The target was glycine dehydrogenase (aminomethyl-transferring) from Lentihominibacter faecis.

Target sequence: MISFAFSLLTSFNNSLYAQKEIGKIKGVKAPVFQSANYSEFVVDFNNSGKTIKEINKALLKKGIFGGKDLSKDFPQFAQSALYCVTEIHTKEDIDKLVFALKEVF

Starting minibinder: SNIYQRTRTMKDGSTATLFEFLPEDSPLWLIAEDENGNINIMRGGEKIENPEDYEFEVDGKTYTFDEFVAYVKSLAAQ

In silico complex, binder last:
């Protein structure tokens, strides 16, 4: 017998999960734009105390490529990054990212 | 329902207007306008280097640069 309750939990939208968990971090706004189920979202780090360059460098030391740094090519978004989370990511991948981000601050 | 507009005060004190636009079955569009009317556009993480030469396609319809910007602003004003 297949449980729809367990199926719903295992089918959890990876992007929405990442947005929720990243958004719990103090000084980090994720997503900036709340919209229905999409893989790409902007994360605003302007109140985090660190630049995207510093954040992505710290993540890279932990073996993680962070979101696309918008500050150089798109300075109006300031210290914001474009994240892409899809079904190819596991919950473990997302949890690793969230834990690593928390250690940066 | 698929567009978000906000403003940001830049380091020099000027104001930028920012749009995040997500049409159906599309990558996320990021649009920024400075106080001089200069527009930067990014689609799915790719900056549109020459918007005057770019064909903006939304929901099967093609827009020129000026038409696309006007369309985005009209949606945000609703």
């Amino acid at each position: 017998m297949i449980s729809f309750a367990f199926s719903l939990l295992t089918s959890f939208n990876n992007s929405l999960y990442a947005q929720k968990e990243i958004g719990k971090i103090k000084g980090v706004k994720a997503p900036v734009f709340q919209s229905a189920n999409y893989s790409e979202f902007v994360v605003d780090f302007n109140n985090s105390g660190k630049t995207i360059k510093e954040i992505n460098k710290a993540l890279l030391k932990k073996g993680i490529f962070g979101g696309k740094d918008l500050s150089k090519d798109f300075p109006q978004f300031a210290q914001s990054a474009l994240y892409c989370v899809t079904e190819i990511h596991t919950k473990e991948d997302i949890d690793k990212l969230v834990f690593a981000l928390k250690e940066v601050f | 329902s698929n567009i978000y507009q906000r403003t940001r005060t830049m380091k020099d004190g000027s104001t930028a207007t920012l749009f995040e636009f997500l049409p159906e079955d599309s990558p996320l569009w990021l649009i920024a306008e400075d106080e001089n009317g200069n527009i930067n556009i990014m689609r799915g993480g790719e900056k549109i280097e020459n918007p005057e030469d770019y064909e903006f396609e939304v929901d099967g319809k093609t827009y020129t640069f000026d038409e696309f910007v006007a369309y985005v602003k009209s949606l945000a004003a609703q």

All structures and outcomes here are a structural model's predictions, plausible but never checked by measurement.

The first design put serine in place of the binder's Asn40, which lay against the target's Phe74 and hydrogen-bonded to its Gln76. For predicted binding, this was very harmful. The model could not place the variant reliably. Serine may have been too short to reach Gln76, though that need not explain the whole drop.

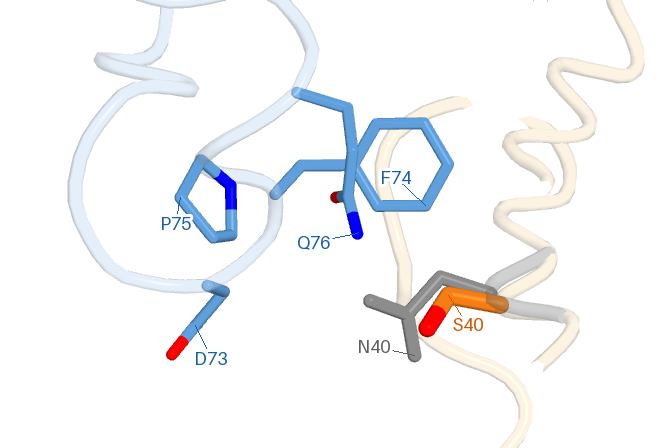
Serine in place of Asn40, overlaid on the earlier pose near Phe74 and Gln76, with the old side chain gray, the new one orange and target residues blue. Here and below, any dashes link polar atoms that lie close in one sampled model; only those that persist from model to model count as bonds in the text.

Next came arginine in place of Asn2, valine in place of Arg8 and arginine in place of Met10. Asn2 had grazed the target's Phe33, and Met10 had rested on its Gln76. Arg8 had made a salt bridge to target Asp44, a hydrogen bond to the Gln76 backbone and a contact with Ala78. Against the incumbent (the best design so far), predicted binding was judged far worse. No trustworthy pose emerged. Valine cannot form a salt bridge, which made it a suspect.

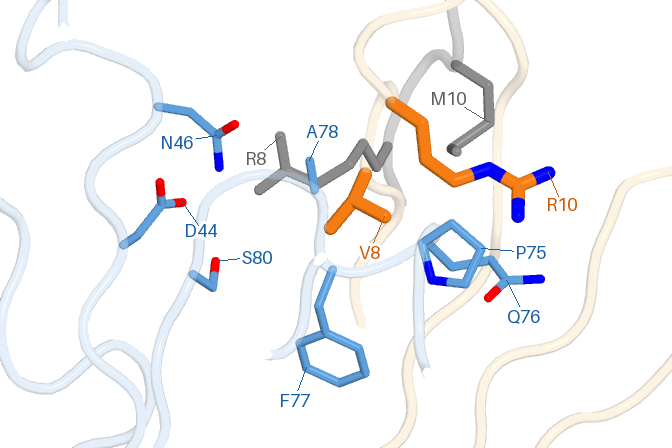
Valine at 8 and arginine at 10, overlaid near target Asp44 and Gln76.

Another design had tyrosine in place of both Arg8 and Ala32, and threonine in place of Gly44. Besides Arg8's contacts, this involved Ala32's fit against the target's Phe74 and Gln76, and Gly44's faint contact with its Glu40 and Leu82. Predicted binding was much lower, and the docking was uncertain. Lost charge or added bulk could have been responsible.

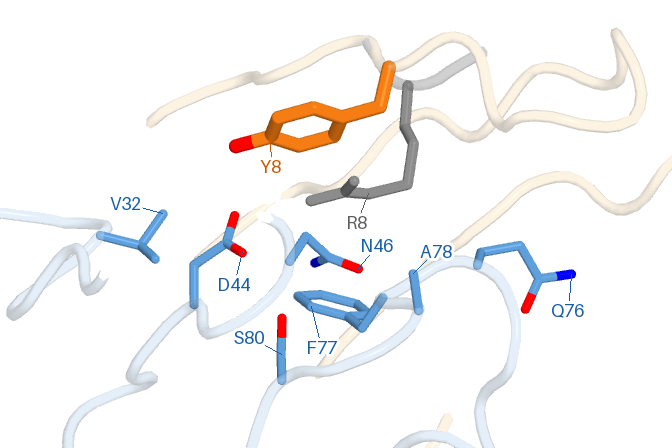
Tyrosine at 8, overlaid near target Asp44 and Gln76.

Isoleucine then went in place of Arg6, which had leaned on the target's Val32. This made a better predicted binder and became the incumbent. Ile6 lay against target Phe33, an aromatic surface that probably suited a branched hydrocarbon better than a charged side chain. Binder Glu20 and Leu28 gained contact with target Tyr38, and Arg8 bonded to target Ser80, while some contacts with target Phe74 and Lys68 disappeared.

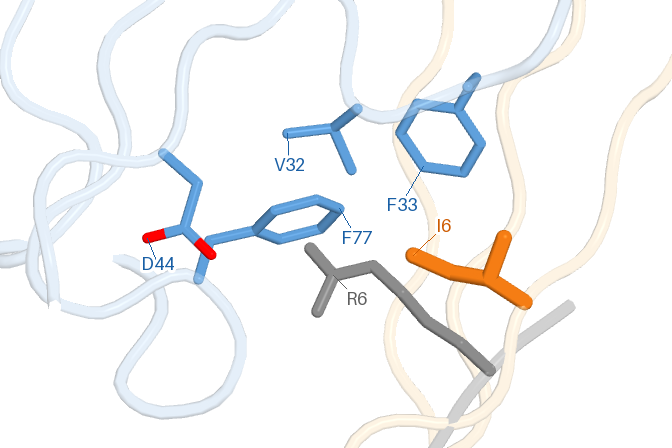
Isoleucine at 6 beside target Val32 and Phe33.

On that background came isoleucine in place of Glu20 and valine in place of Leu22. Both old residues had touched the target's Tyr38, and Glu20 had also met its Phe33 and hydrogen-bonded to Ser35. For modelled binding, the pair was very harmful, leaving no dependable pose. Isoleucine's inability to bond with Ser35 was one possible cause.

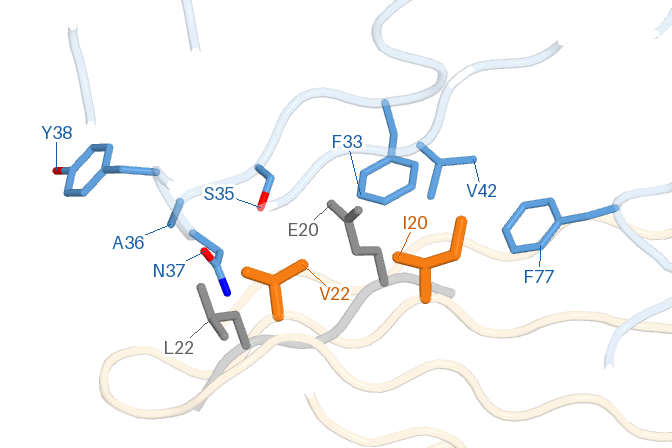
Isoleucine at 20 and valine at 22 near target Phe33, Ser35 and Tyr38.

A further design had glutamate in place of Ala16 and Asn40, and lysine in place of Glu20, the partner of target Ser35. Ala16 had touched the target's Gln76, and Asn40 its Phe74. Predicted binding was judged far worse than the incumbent's. The model settled on no clear arrangement, perhaps because new charges beside largely uncharged surfaces were costly to bury.

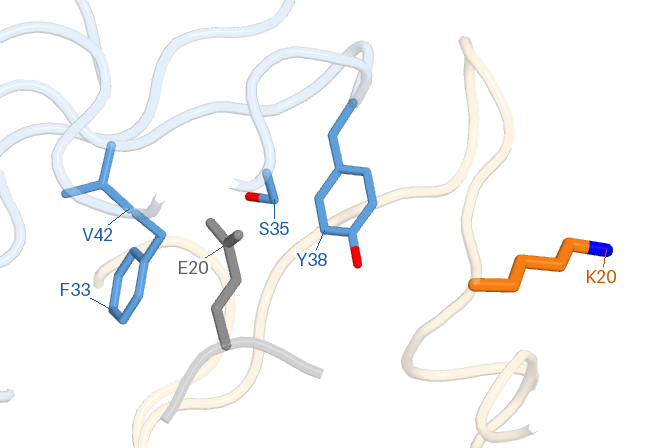
Lysine at 20, overlaid near target Phe33, Ser35 and Tyr38.

Leucine in place of Ile3, aspartate in place of Glu20 and methionine in place of Leu30 came together. Ile3 had no lasting contact, Glu20 still bonded to the target's Ser35, and Leu30 sat against its Val42 and Phe77. Computed binding was much lower, with no reliable placement. Although conservative, these mutations may have shortened the reach toward Ser35 or disturbed a hydrophobic fit.

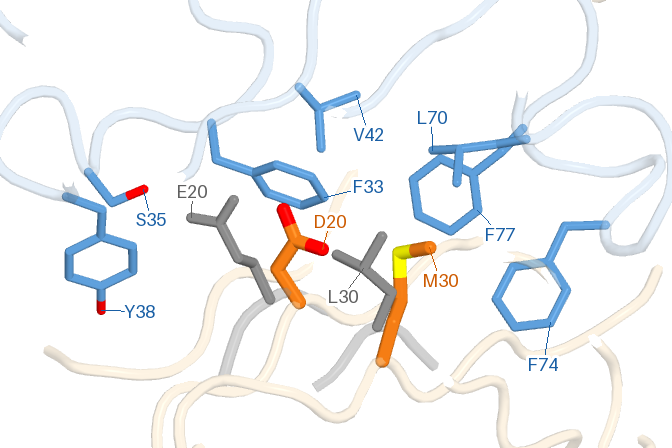
Methionine at 30 and aspartate at 20, overlaid near target Ser35, Val42 and Phe77.

Tyrosine was tried in place of Phe19, which only brushed the target's Phe33. This made a roughly equivalent predicted binder, and the incumbent stayed. Tyr19 was just as peripheral, so its hydroxyl probably had little to do, and contacts elsewhere were both gained and lost.

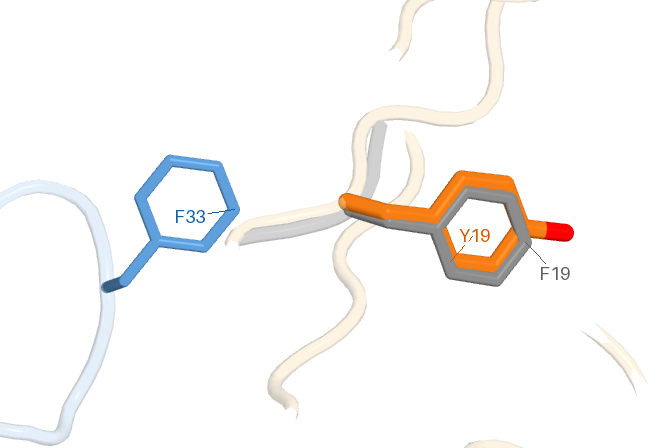
Tyrosine at 19 near target Phe33.

Leucine followed in place of Met42, which had lain across the target's Leu70 and Phe74. For predicted binding, it was harmful. Leu42 kept Phe74 but lost Leu70, suggesting that methionine's longer, flexible chain spanned the patch better. The salt bridge from binder Glu46 to target Lys68 was among the other losses.

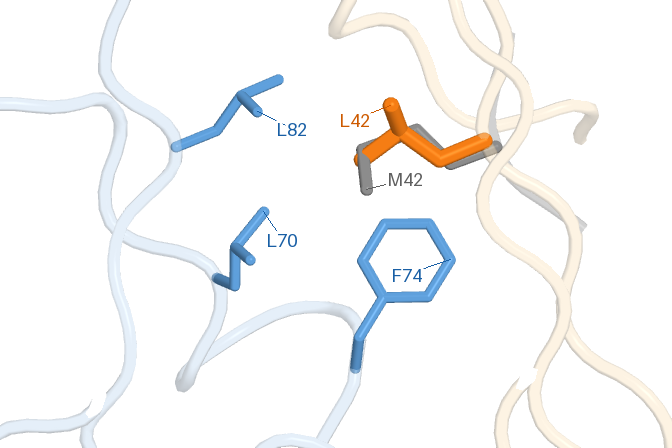
Leucine at 42 with target Leu70, Phe74 and Leu82.

Alanine in place of Leu28 changed a loop residue that touched the target's Tyr38 and Glu40 and made a backbone hydrogen bond to the latter. Its binding was predicted to be far worse than the incumbent's, and its position was unresolved. Alanine can still make backbone bonds, so the missing hydrophobic bulk was the likelier cause.

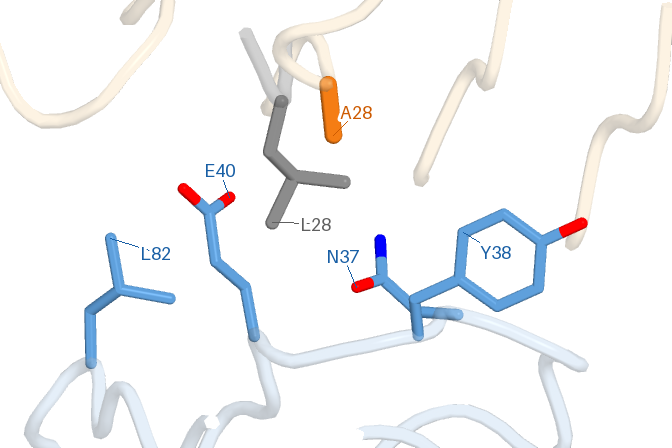
Alanine at 28 near target Tyr38 and Glu40.

Then came isoleucine in place of Asn2, by now just skimming the target's Tyr38. Predicted binding was lower. Ile2 made fuller contact with Tyr38, while binder Arg8 lost its bond to target Ser80. These contacts did not clearly explain the decline.

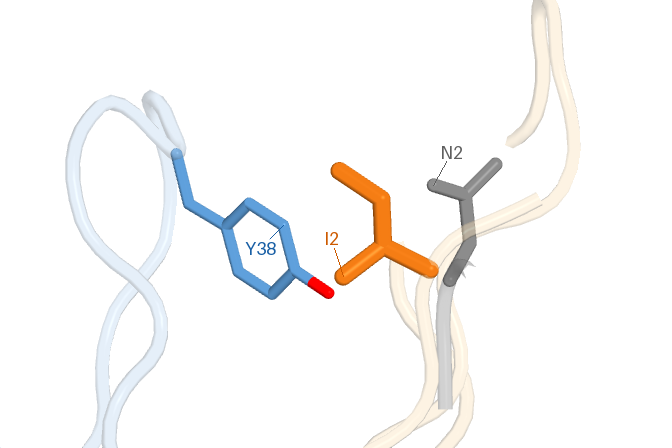
Isoleucine at 2 beside target Tyr38.

Lysine in place of Leu22 was paired with isoleucine in place of Glu46. Leu22 had rested on the target's Tyr38, and Glu46 had formed a salt bridge with its Lys68. The pair made a better predicted binder and became the incumbent. Lys22 kept Tyr38, plausibly through its long hydrocarbon stem, while Ile46 made no stable contact. Binder Leu30 regained target Phe74, and Arg8 lost target Ser80. Neither mutation could be credited alone, but both lost polar links were apparently dispensable.

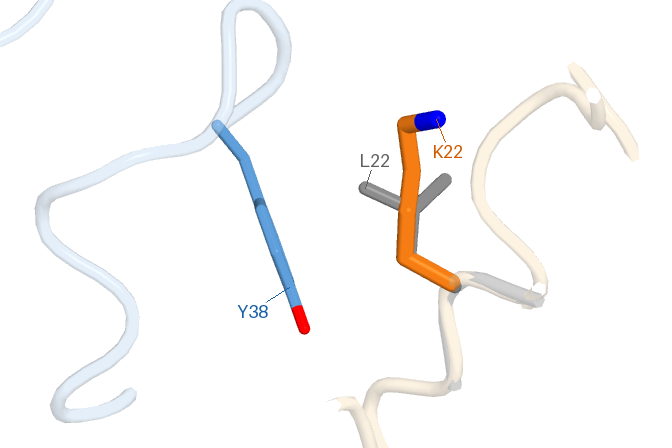
Lysine at 22 beside target Tyr38.

Serine in place of Asn40 returned, with lysine in place of Asp66. Asn40 had touched the target's Phe74 and bonded to Gln76, whereas Asp66 had no regular partner. For predicted binding, the pair was essentially inconsequential, and neither was kept. Ser40 held Phe74 without the hydrogen bond, and Lys66 stayed clear of the target. Serine's earlier cost therefore seemed to depend on the surrounding sequence.

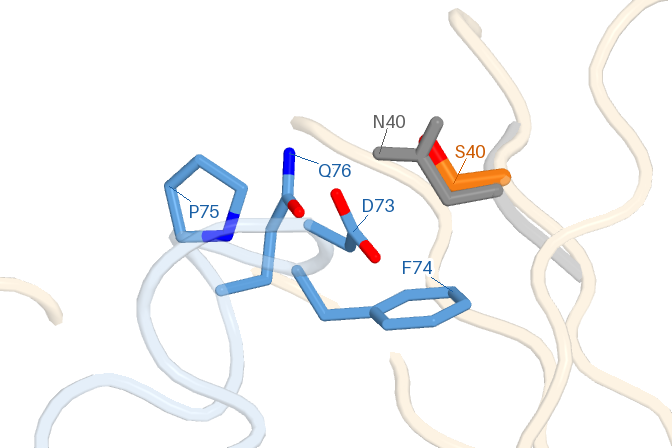
Serine at 40 near target Phe74 and Gln76.

Another combination put leucine in place of Tyr4, arginine in place of Glu20 and phenylalanine in place of Leu28. Tyr4 had covered the target's Phe33, Gln34, Ser35 and Tyr38, Glu20 had bonded to Ser35, and Leu28 had held target Tyr38 and Glu40. Modelled binding was judged far worse than the incumbent's. Leu4 kept only Phe33 and Ser35, Arg20 lost the hydrogen bond, and Phe28 traded Tyr38 for target Leu82 and lost the backbone bond. The combined erosion around this target loop probably mattered.

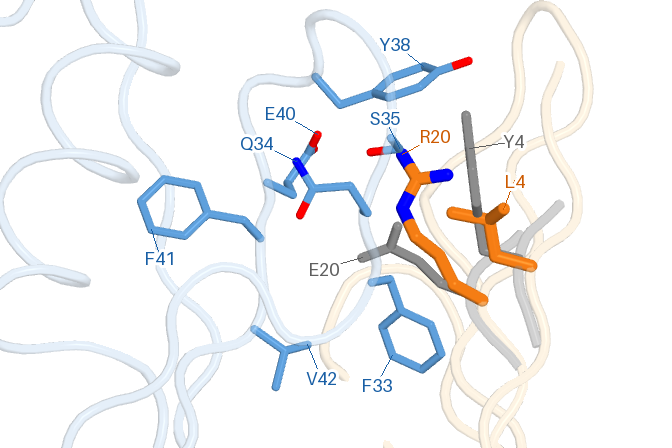
Arginine at 20 and leucine at 4 near target Phe33, Ser35 and Tyr38.

Threonine in place of Tyr4 came with tryptophan in place of Ile6 and aspartate in place of Gly45. Tyr4 had spanned that same loop, Ile6 had touched the target's Phe33, and Gly45 had made a backbone bond to its Lys68. Predicted binding was much lower. Trp6 added target Val32, and Asp45 kept the bond and leaned on Lys68, but Thr4 reached only Phe33. Losing tyrosine's broad coverage may have outweighed the additions.

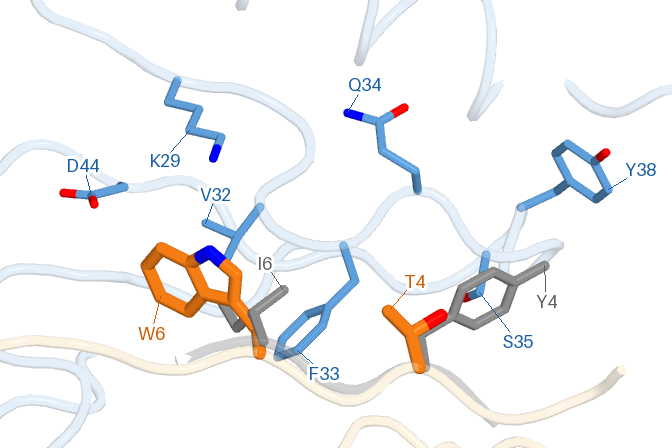
Threonine at 4 and tryptophan at 6 near target Val32, Phe33 and Tyr38.

Tyrosine in place of Arg8, the salt-bridge partner of the target's Asp44, was then tested alone. It made a poorer predicted binder than the incumbent. Tyr8 hydrogen-bonded to target Asn46 and touched Ala78, while binder Met10 lost target Gln76. A neutral hydrogen bond apparently could not replace the charge pair.

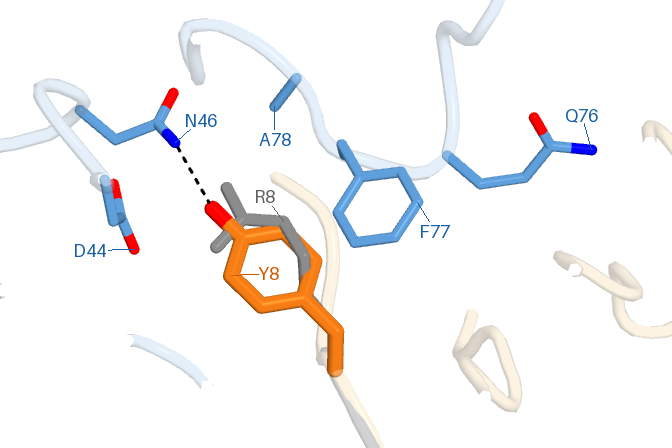
Tyrosine at 8 near target Asp44, Asn46 and Ala78.

Glutamine in place of Glu20 was combined with tyrosine in place of Phe21 and serine in place of Asn40. Glu20 had touched the target's Phe33 and Tyr38 and bonded to Ser35, Phe21 had no consistent contact, and Asn40 had engaged target Phe74 and Gln76. For predicted binding, the set was beneficial, and it became the incumbent. Gln20 kept Phe33 and Ser35 and added a hydrogen bond to the backbone of target Gln34, though both it and binder Tyr4 lost Tyr38. Tyr21 stayed off the interface, and Ser40 kept only Phe74. Glutamine's amide, able to donate as well as accept hydrogen bonds, was a plausible but unisolated contributor.

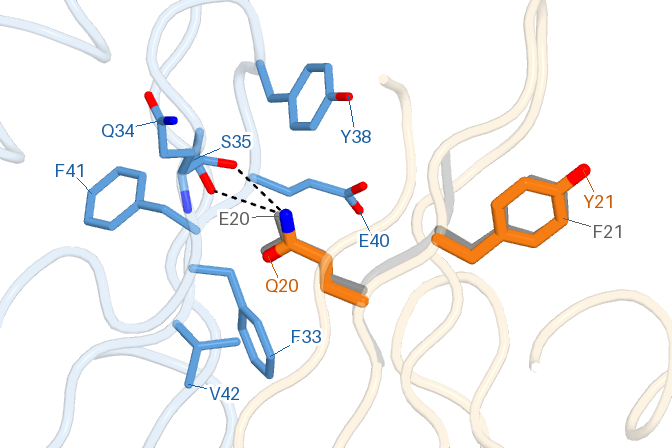
Glutamine at 20 and tyrosine at 21 near target Phe33, Gln34 and Ser35.

Methionine in place of Ile6 came with tyrosine in place of Arg8 and phenylalanine in place of Ile41. Ile6 had touched the target's Phe33, Arg8 had bonded to its Asp44 and Gln76 backbone, and Ile41 had grazed its Phe74. Predicted binding was judged far worse than the incumbent's, and no convincing complex formed. Losing Arg8 probably contributed, as it had been costly alone.

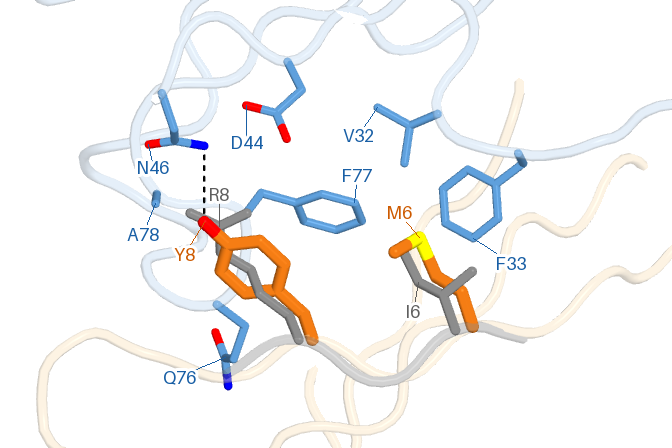
Tyrosine at 8 and methionine at 6, overlaid near target Phe33 and Asp44.

The best design overall carried Ile6, Gln20, Tyr21, Lys22, Ser40 and Ile46. It had a confidently modelled interface and was predicted to bind far better than the start.

Final sequence: SNIYQITRTMKDGSTATLFQYKPEDSPLWLIAEDENGNISIMRGGIKIENPEDYEFEVDGKTYTFDEFVAYVKSLAAQ

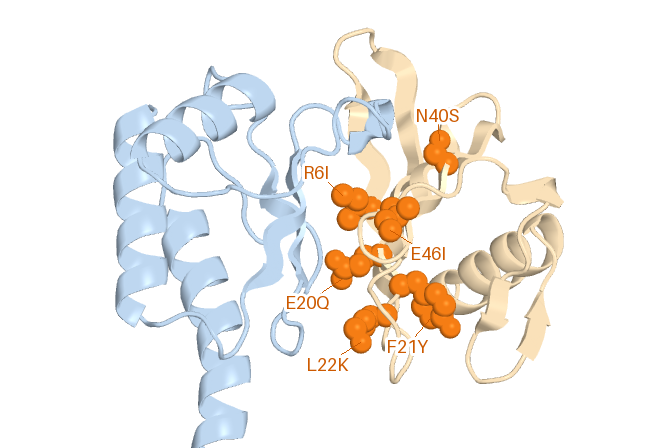
The final complex, with the target pale blue, the binder pale orange and the mutated side chains as orange spheres.

The predictions favored a hydrophobic binder face with a few well-placed polar groups. Single mutations supported isoleucine at binder position 6 against target Phe33, arginine at 8 against target Asp44, leucine at 28 against target Tyr38 and Glu40, and methionine at 42 across target Leu70 and Phe74. Combined mutations suggested, less firmly, keeping a broad aromatic at 4, leucine at 30 against target Val42 and Phe77, and glutamine at 20 to bond with target Gln34 and Ser35. Position 19 tolerated tyrosine, 22 accepted lysine, and 40 accepted serine only in later backgrounds. The predictions argued against removing Arg8's charge, trimming Leu28 or shortening Met42, and every design with a smaller residue at 4, or anything but glutamate or glutamine at 20, fared badly, though always alongside other mutations.